The target is the polymerase nucleotidyl transferase domain-containing protein from Candidatus Woesearchaeota archaeon.

Target sequence: MDRKRIREVKGCLEKGFLRFVETIKKRFDAKVLLFGSRAKGECFEFSDYDVIVISNKFHGIPWHKRISDIVKYWRLNKDLHVLPYTKKEFEKKKTMRTIVQVAAKEGFYL

Starting nanobody, numbered sequentially along the chain: QVQLQESGGGLVQPGGSLRLSCAASGSSGRAYIMGWYRQVPGKERELVATIWSNGYEIFADSARGRFTISRGNAKNTVYLQMNNLKPEDTAVYYCWSFFMSRGSDDTWGQGTQVTVSS

Predicted starting complex, target first:
């Protein structure tokens, strides 16, 4: 991974967002994949945060409950777009023409 | 208090199409997510499709390629266009919305019956 890209992407991330990510990683034993403009280092003042949360703790949990469980930790005055998948679901979606495929190609693991 | 008004269900032959509509009222803001679930008697509700405030669209595998989801011109309105309907699509379809607020809670519609039968 390019050190210049790492520095550019991290420069787009607010401290509050990084705290949110650490909370999610611990609470859900999760990996967090950042995608969208911030993952490309193309961040504007109003840019959204786009993340995939990958956790096997989501197994058997309806998709809408996964969303509510995650977003209750969100505190920033920015839009968050979260796609919560198990590892198996993520790997399957990654092979299809989906937002997940794009995120897997262009995203940045946090 | 957010309320969802659904419409567009009905009886259709296999291969036919239906368009479901849902409008949210009682909110001062834009819905974070709106979408559709469906339920067959004796089974849990399952996701069909959602659309996010930024336009992201998420589909269940069973709906991809046959269904489309869109936002309407009116604030907090969502449509589900269902094409090439099959008997296994027979279910009650529920509009679902999620608003980012204190105590972030989802809201469900009363449901509209879709029946695909020859």
């Amino acid at each position: 991974m390019d050190r210049k890209r790492i520095r550019e992407v991290k420069g787009c991330l607010e401290k509050g967002f990084l705290r949110f990510v650490e909370t999610i990683k611990k609470r859900f034993d999760a990996k967090v994949l950042l995608f969208g403009s911030r993952a490309k280092g193309e961040c504007f003042e109003f840019s959204d945060y786009d993340v995939i949360v990958i956790s096997n703790k989501f197994h058997g949990i309806p998709w809408h409950k996964r969303i509510s469980d995650i977003v209750k930790y969100w505190r920033l005055n920015k839009d968050l777009h979260v796609l919560p998948y198990t590892k198996k679901e993520f790997e399957k979606k990654k092979t299809m023409r989906t937002i997940v495929q794009v995120a897997a190609k262009e995203g940045f693991y946090l | 208090q957010v309320q969802l008004q659904e419409s567009g269900g009905g009886l259709v032959q296999p291969g036919g199409s239906l368009r479901l509509s849902c409008a949210a009222s009682g909110s001062s803001g834009r819905a974070y997510i709106m979408g559709w679930y469906r339920q067959v008697p004796g089974k849990e509700r399952e996701l069909v499709a959602t659309i996010w405030s930024n336009g992201y669209e998420i589909f269940a595998d069973s709906a991809r390629g046959r269904f489309t989801i869109s936002r309407g011109n009116a604030k907090n309105t969502v449509y589900l266009q269902m094409n090439n309907l099959k008997p296994e699509d027979t279910a009650v379809y529920y509009c679902w919305s999620f608003f980012m607020s204190r105590g972030s809670d989802d809201t469900w519609g009363q449901g509209t019956q879709v029946t695909v039968s020859s």

Every structure here was computed, and every verdict on binding was drawn from those models rather than measured.

## Step 1: Y32M and W96Y

The binder's Tyr32, in CDR1, lay against the target's Leu80 and His81 and hydrogen-bonded to the Leu80 backbone. Trp96, in CDR3, rested on the target's His64. Predicted affinity after these swaps stood below that of the starting design, which remained the incumbent. Met32 kept the packing without the hydrogen bond, and Tyr96 still met His64 with a smaller ring. Either change could have been responsible.

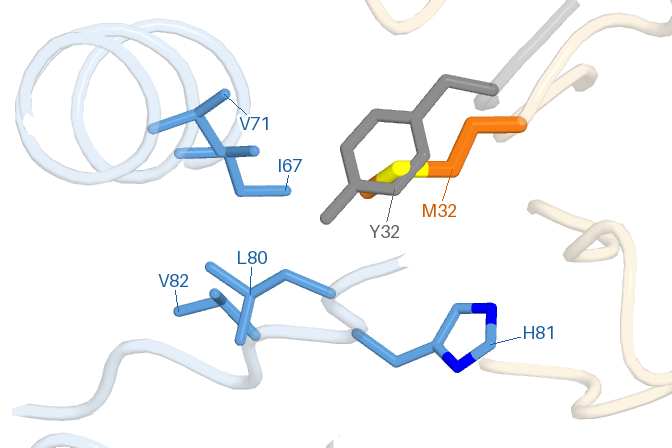
Y32M beside the target's Leu80 and His81, with the old side chain gray, the new one orange and target residues blue. Dashes in these pictures mark polar contacts in a single prediction; the text goes by what most predictions agree on, which may be fewer bonds.

## Step 2: E57Q and F98L

Glu57, in CDR2, had no lasting contact, while Phe98, in CDR3, covered Ile67, Ser68 and Val71 on a target helix. In the model, the pair seemed to hurt binding and was dropped. Gln57 was equally uninvolved, and Leu98 only grazed Ile67 and Val71. Leucine was probably too small to cover this largely hydrophobic patch.

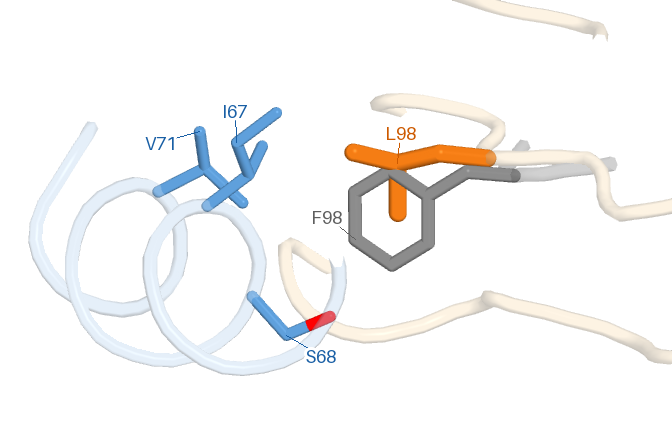
F98L and the target's Ile67, Ser68 and Val71.

## Step 3: Y32I and T50V

Tyr32 contacted the target's Leu80 and His81, and Thr50, in CDR2, brushed its Trp63. These swaps left predicted affinity about where it was, and the incumbent stayed. Ile32 lay against the target's Asp79 instead, and Val50 packed on Trp63. The binder's Ser53 gained a hydrogen bond while its Tyr56 and Arg64 each lost one, so gains and losses may have cancelled.

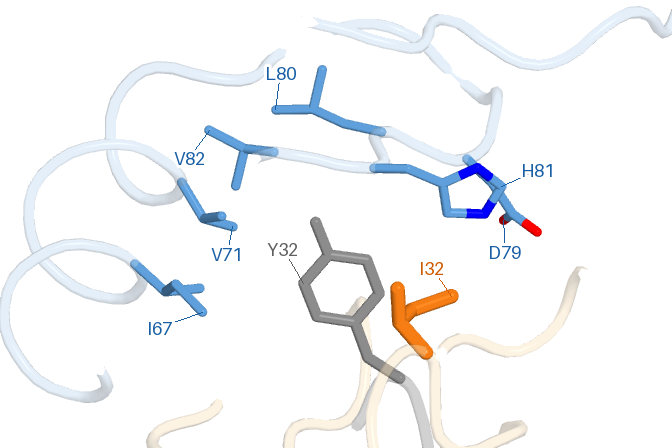
Y32I near the target's Asp79, Leu80 and His81.

## Step 4: Y56N and D106L

Tyr56, in CDR2, packed among the target's Phe35, Asp50, His81 and Ile99 and hydrogen-bonded to Asp50. Asp106, in CDR3, hardly reached the target's His64. Carrying both swaps, the binder was predicted to bind worse than the incumbent and was set aside. Leu106 settled on His64, but Asn56 only skimmed Asp50, and the binder's Asn54 lost its hydrogen bond to His81. Removing the well-surrounded ring was the likely cost.

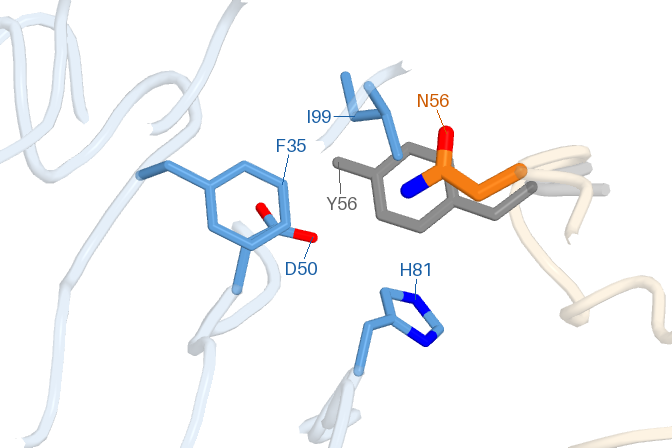
Y56N among the target's Phe35, Asp50, His81 and Ile99.

## Step 5: I58E and D106L

Ile58, in CDR2, sat on the target's Trp63 and Leu83, and Asp106 grazed its His64. The binder bearing these swaps was expected to engage the target about as tightly as the incumbent, which stayed. Leu106 again packed on His64. Glu58 kept Trp63, hydrogen-bonded to the target's Tyr85 and formed a salt bridge with its Lys93. However, the binder's Asp61 lost its own bridge to that lysine, and its Arg64 lay near the like charge, suggesting an exchange with little net gain.

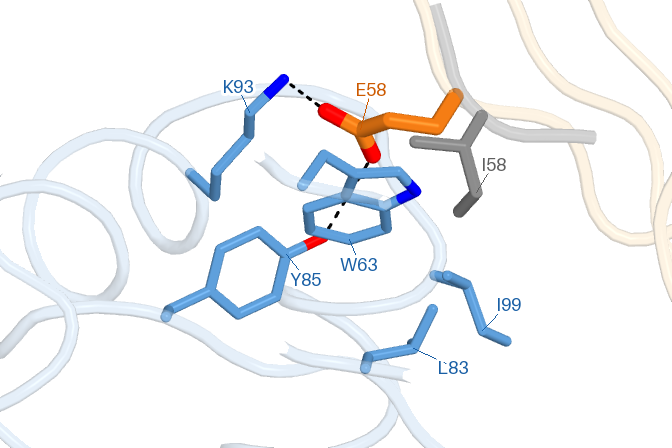
I58E with the target's Trp63, Leu83, Tyr85 and Lys93.

## Step 6: Y32Q and S53K

Tyr32 leaned on the target's Leu80 and His81, while Ser53, in CDR2, scarcely met His81. Computed affinity after these swaps stood above the incumbent's, and this design took its place. Gln32 preserved the hydrogen bond to the Leu80 backbone and added one to His81. Lys53 formed a salt bridge with the target's Asp79. Both plausibly suited this polar stretch, though their contributions could not be separated.

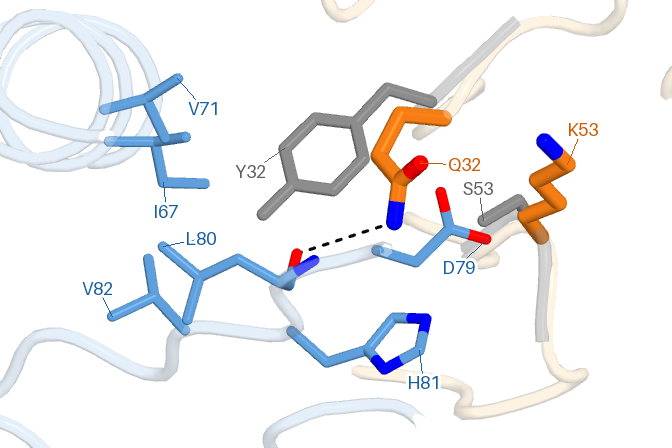
Y32Q and S53K near the target's Asp79, Leu80 and His81.

## Step 7: Q32N and D106N

Gln32 hydrogen-bonded to the target's Leu80 backbone and His81, and Asp106 remained at the fringe of its His64. The pair seemed to help modelled binding and joined the incumbent. Asn32 gave up both bonds and merely brushed the target's Asp79, which does little to explain the gain. Neutral Asn106 hydrogen-bonded to the target's Ser68, and the binder's Trp96 picked up Trp63, so the benefit may have arisen around CDR3.

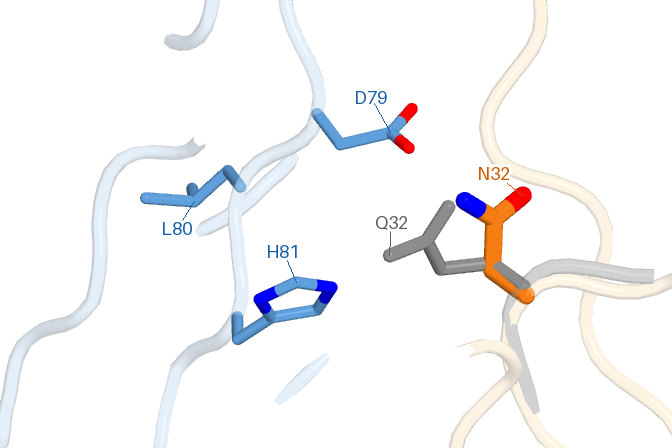
Q32N beside the target's Asp79, Leu80 and His81.

## Step 8: Y56K and I58Y

Tyr56 filled the space among the target's Phe35, Asp50, His81 and Ile99, and Ile58 touched its Trp63 and Leu83. These swaps sharply weakened predicted affinity and were discarded. Lys56 formed a salt bridge with Asp50 and kept His81, but left Phe35 and Ile99. Tyr58 lay on Leu83 and Ile99 and no longer on Trp63, while the binder's Asn54 lost its bond to His81. A new charge pair apparently could not repay disruption at two packing positions.

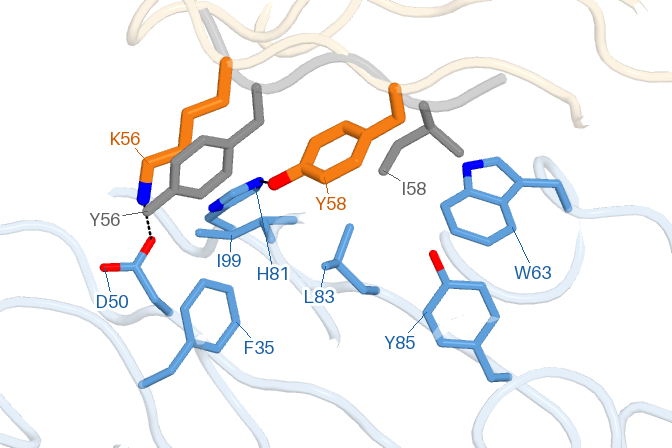
Y56K and I58Y with the target's Phe35, Asp50, Trp63, Leu83 and Ile99.

## Step 9: I58L

Ile58 spanned the target's Trp63 and Leu83. Carrying leucine there, the binder was predicted to bind worse, so isoleucine stayed. Leu58 touched only Trp63, and the binder's Trp96 lost contact with that residue, although small gains appeared elsewhere. Leucine has the same size but branches farther from the backbone, so shape probably mattered as well as hydrophobicity.

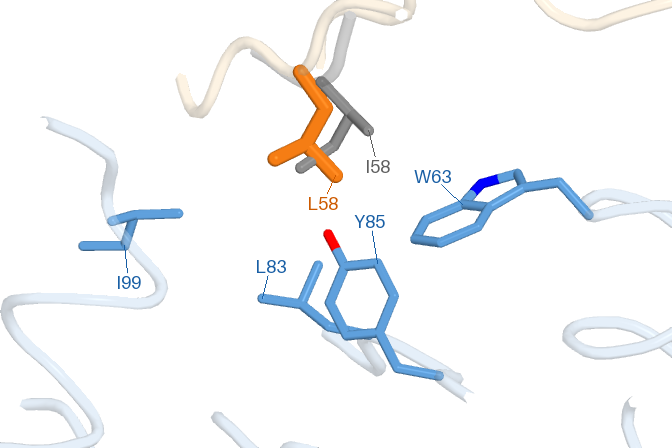
I58L beside the target's Trp63 and Leu83.

## Step 10: Y56F and I58E

Tyr56 offered its hydroxyl to the target's Asp50 and its ring to the surrounding pocket, while Ile58 rested on Trp63 and Leu83. The binder bearing these swaps was modelled to engage about as tightly as the incumbent, which was retained. Phe56 kept all the packing without the hydrogen bond. Glu58 again bonded to the target's Tyr85 and took over Lys93 from the binder's Asp61. This suggested that the ring at 56 mattered more than its hydroxyl.

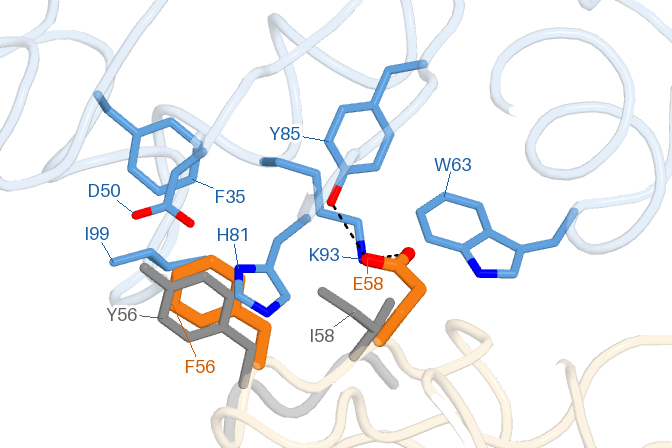
Y56F and I58E with the target's Phe35, Asp50, Trp63, Tyr85 and Lys93.

## Step 11: N32H and N54E

Asn32 lightly touched the target's Asp79, and Asn54, in CDR2, packed against and hydrogen-bonded to its His81. Predicted affinity after these swaps stood far below the incumbent's, and neither was kept. His32 packed on Asp79 and Leu80 and bonded to the Leu80 backbone. Glu54 retained His81 but brought a negative charge close to the target's Asp48. Repulsion was the likeliest cause, although Glu54 was not tested alone.

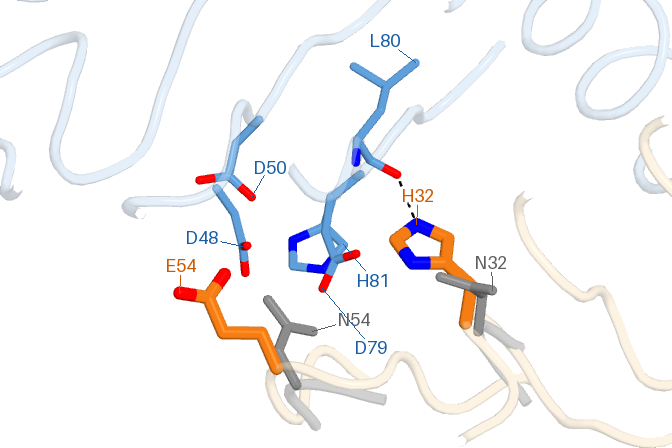
N32H and N54E near the target's Asp48, Asp79, Leu80 and His81.

## Step 12: Y56D and F98L

Tyr56 occupied the pocket beside the target's Asp50, and Phe98 lay across its Ile67, Ser68 and Val71. Together the swaps seemed to hurt computed binding and were rejected. Asp56 packed only on the target's Ile99 and faced the like charge of Asp50, while Leu98 held only Val71. Lost aromatic surface and charge repulsion probably both contributed.

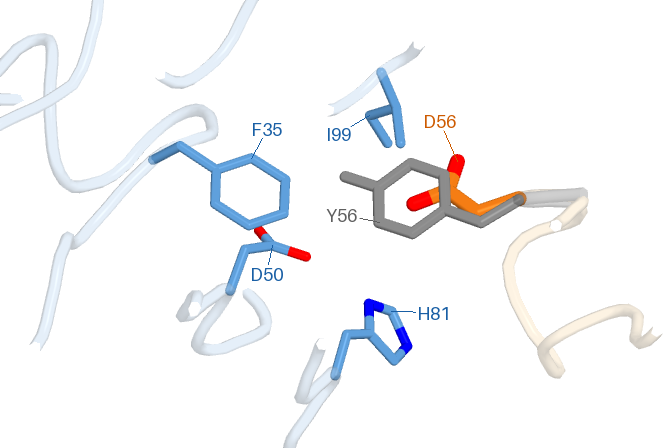
Y56D among the target's Phe35, Asp50, His81 and Ile99.

## Step 13: F98V

Phe98 covered the target's Ile67, Ser68 and Val71. Valine in its place weakened predicted affinity, and the incumbent stayed. Val98 made no lasting contact, and the binder's Tyr56 also slipped from the target's Asp50 and His81. This single swap supported what the leucine variants had suggested: position 98 seemed to need a large side chain to reach the helix.

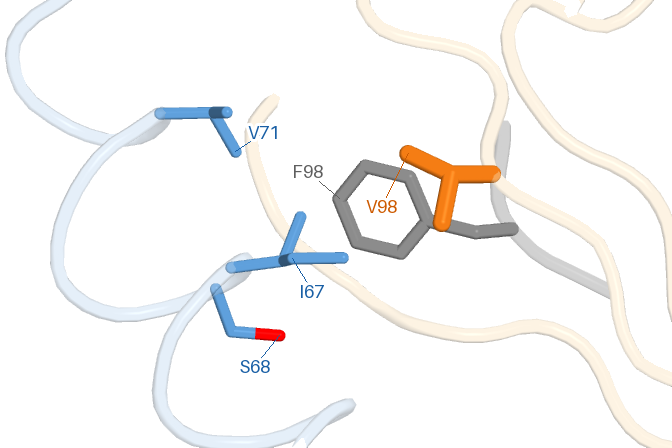
F98V opposite the target's Ile67, Ser68 and Val71.

## Step 14: W52I and F59Y

In CDR2, Trp52 packed on the target's Ile67, His81 and Val82, and Phe59 hydrogen-bonded through its backbone to the target's Lys93. Carrying both swaps, the binder was expected to bind much like the incumbent, which kept its place. Tyr59 preserved the backbone bond, while Ile52 touched only His81. New bonds from the binder's Asn32 and Asn54 may have compensated, or tryptophan's bulk may have contributed little.

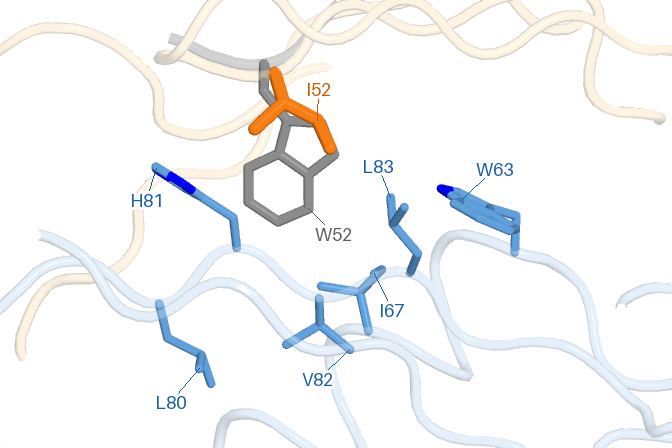
W52I near the target's Ile67, His81 and Val82.

## Step 15: W52Y

Trp52 lay against the target's Ile67, His81 and Val82 without hydrogen-bonding to them. The binder bearing tyrosine there was predicted to engage the target more tightly and became the incumbent. Tyr52 packed along His81, Val82 and Leu83, and hydrogen-bonded to both the target's Trp63 and its Val82 backbone. The binder's Asn32 also bonded to Asp79. A hydroxyl can both donate and accept hydrogen bonds, which probably let tyrosine satisfy polar groups that tryptophan had not.

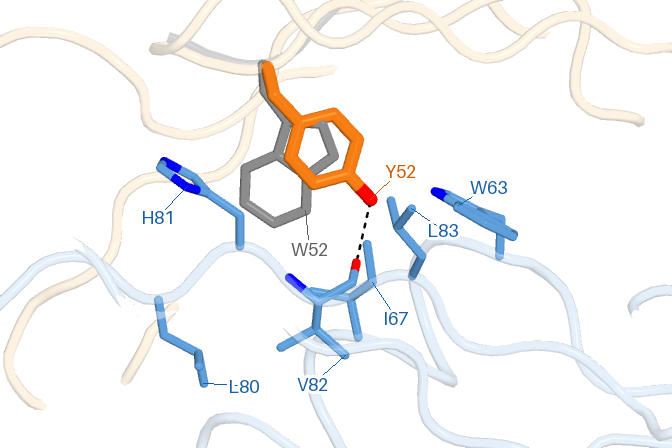
W52Y with the target's Trp63, His81, Val82 and Leu83.

## Step 16: N32R and N54Q

Asn32 now hydrogen-bonded to the target's Asp79, and Asn54 to its Asp50 and His81. Modelled affinity after these swaps stood below the incumbent's, so both asparagines remained. Arg32 formed a salt bridge with Asp79 and Gln54 kept both bonds, though the binder's Tyr56 lost its packing on His81. The contacts did not clearly explain the decline, but longer side chains may have been costlier to hold in place.

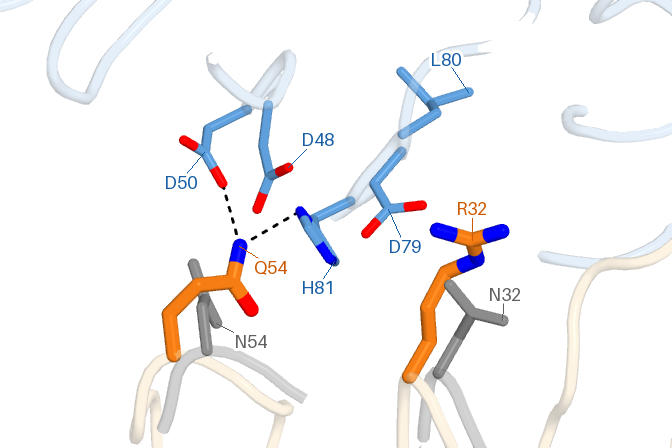
N32R and N54Q near the target's Asp50, Asp79 and His81.

## Step 17: Y52W and Y56I

Tyr52 bonded to the target's Trp63 and Val82 backbone, and Tyr56 sat among its Phe35, Asp50, His81 and Ile99. The pair seemed to hurt predicted binding and was not kept. Trp52 returned to packing without hydrogen bonds, and Ile56 reached only Phe35. Reversing the earlier gain probably combined with an underfilled pocket at 56.

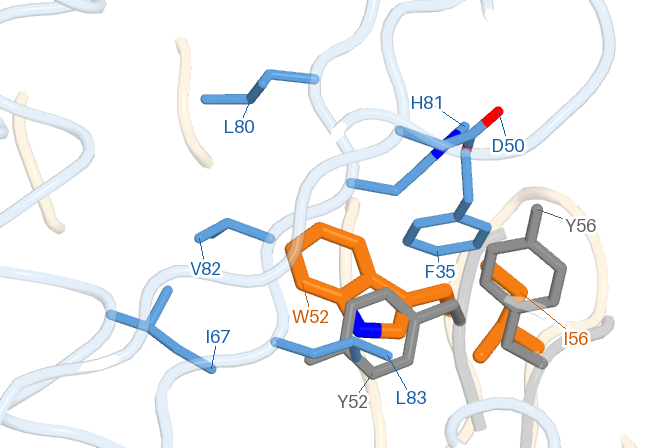
Y52W and Y56I with the target's Phe35, Asp50, His81 and Val82.

## Step 18: Y52I and S104A

Tyr52 packed along the target's His81, Val82 and Leu83 and made its two hydrogen bonds, while Ser104, in CDR3, grazed the target's Val71. These swaps weakened computed affinity, leaving the incumbent unchanged. Ala104 stayed peripheral, but Ile52 kept only His81, and the binder's Tyr56 lost its bond to Asp50. Losing the tyrosine at 52 was the more probable cause.

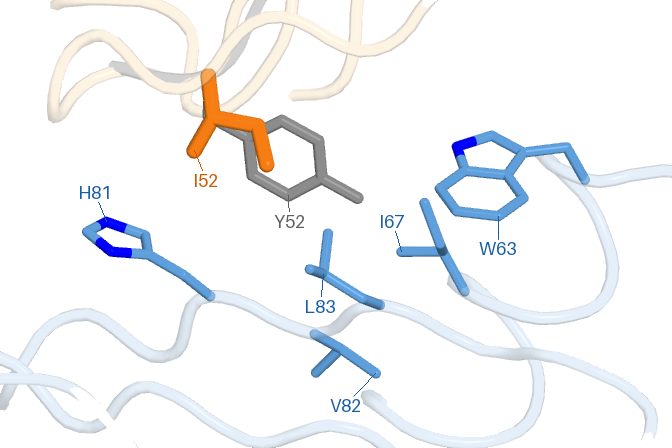
Y52I beside the target's Trp63, His81, Val82 and Leu83.

## What the target wants

The best design came from step 15. It carried Y32N, W52Y, S53K and D106N, and was predicted to bind far better than the start, with a confidently modelled interface.

Final sequence: QVQLQESGGGLVQPGGSLRLSCAASGSSGRANIMGWYRQVPGKERELVATIYKNGYEIFADSARGRFTISRGNAKNTVYLQMNNLKPEDTAVYYCWSFFMSRGSDNTWGQGTQVTVSS

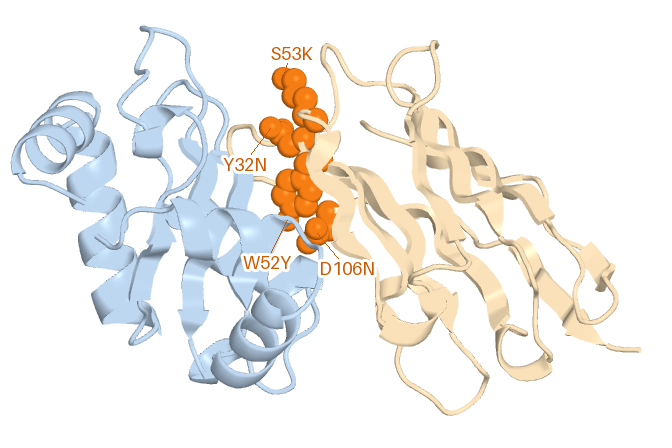
The final complex, with the target pale blue, the binder pale orange and the changed side chains as orange spheres.

The predictions favored three aromatic anchors on the binder: tyrosine at 52, bonding to the target's Trp63 and Val82 backbone; tyrosine or perhaps phenylalanine at 56, between the target's Phe35 and Ile99; and phenylalanine at 98, across its Ile67 to Val71 patch. At 58, isoleucine was preferred to leucine, and glutamate appeared tolerable.

Around these, the models favored asparagines at 32, 54 and 106 and a lysine at 53 facing the target's Asp79, though none was tested alone. The binder's framework also took part, with Tyr37 and Trp108 on the target's His64, Leu47 on Trp63, and Asp61 paired with Lys92 and Lys93, but these were never varied.

The predictions argued against non-aromatic replacements for the anchors, against negative charge at 54 or 56 near the target's Asp48 and Asp50, and against giving up close packing for a salt bridge to Asp50.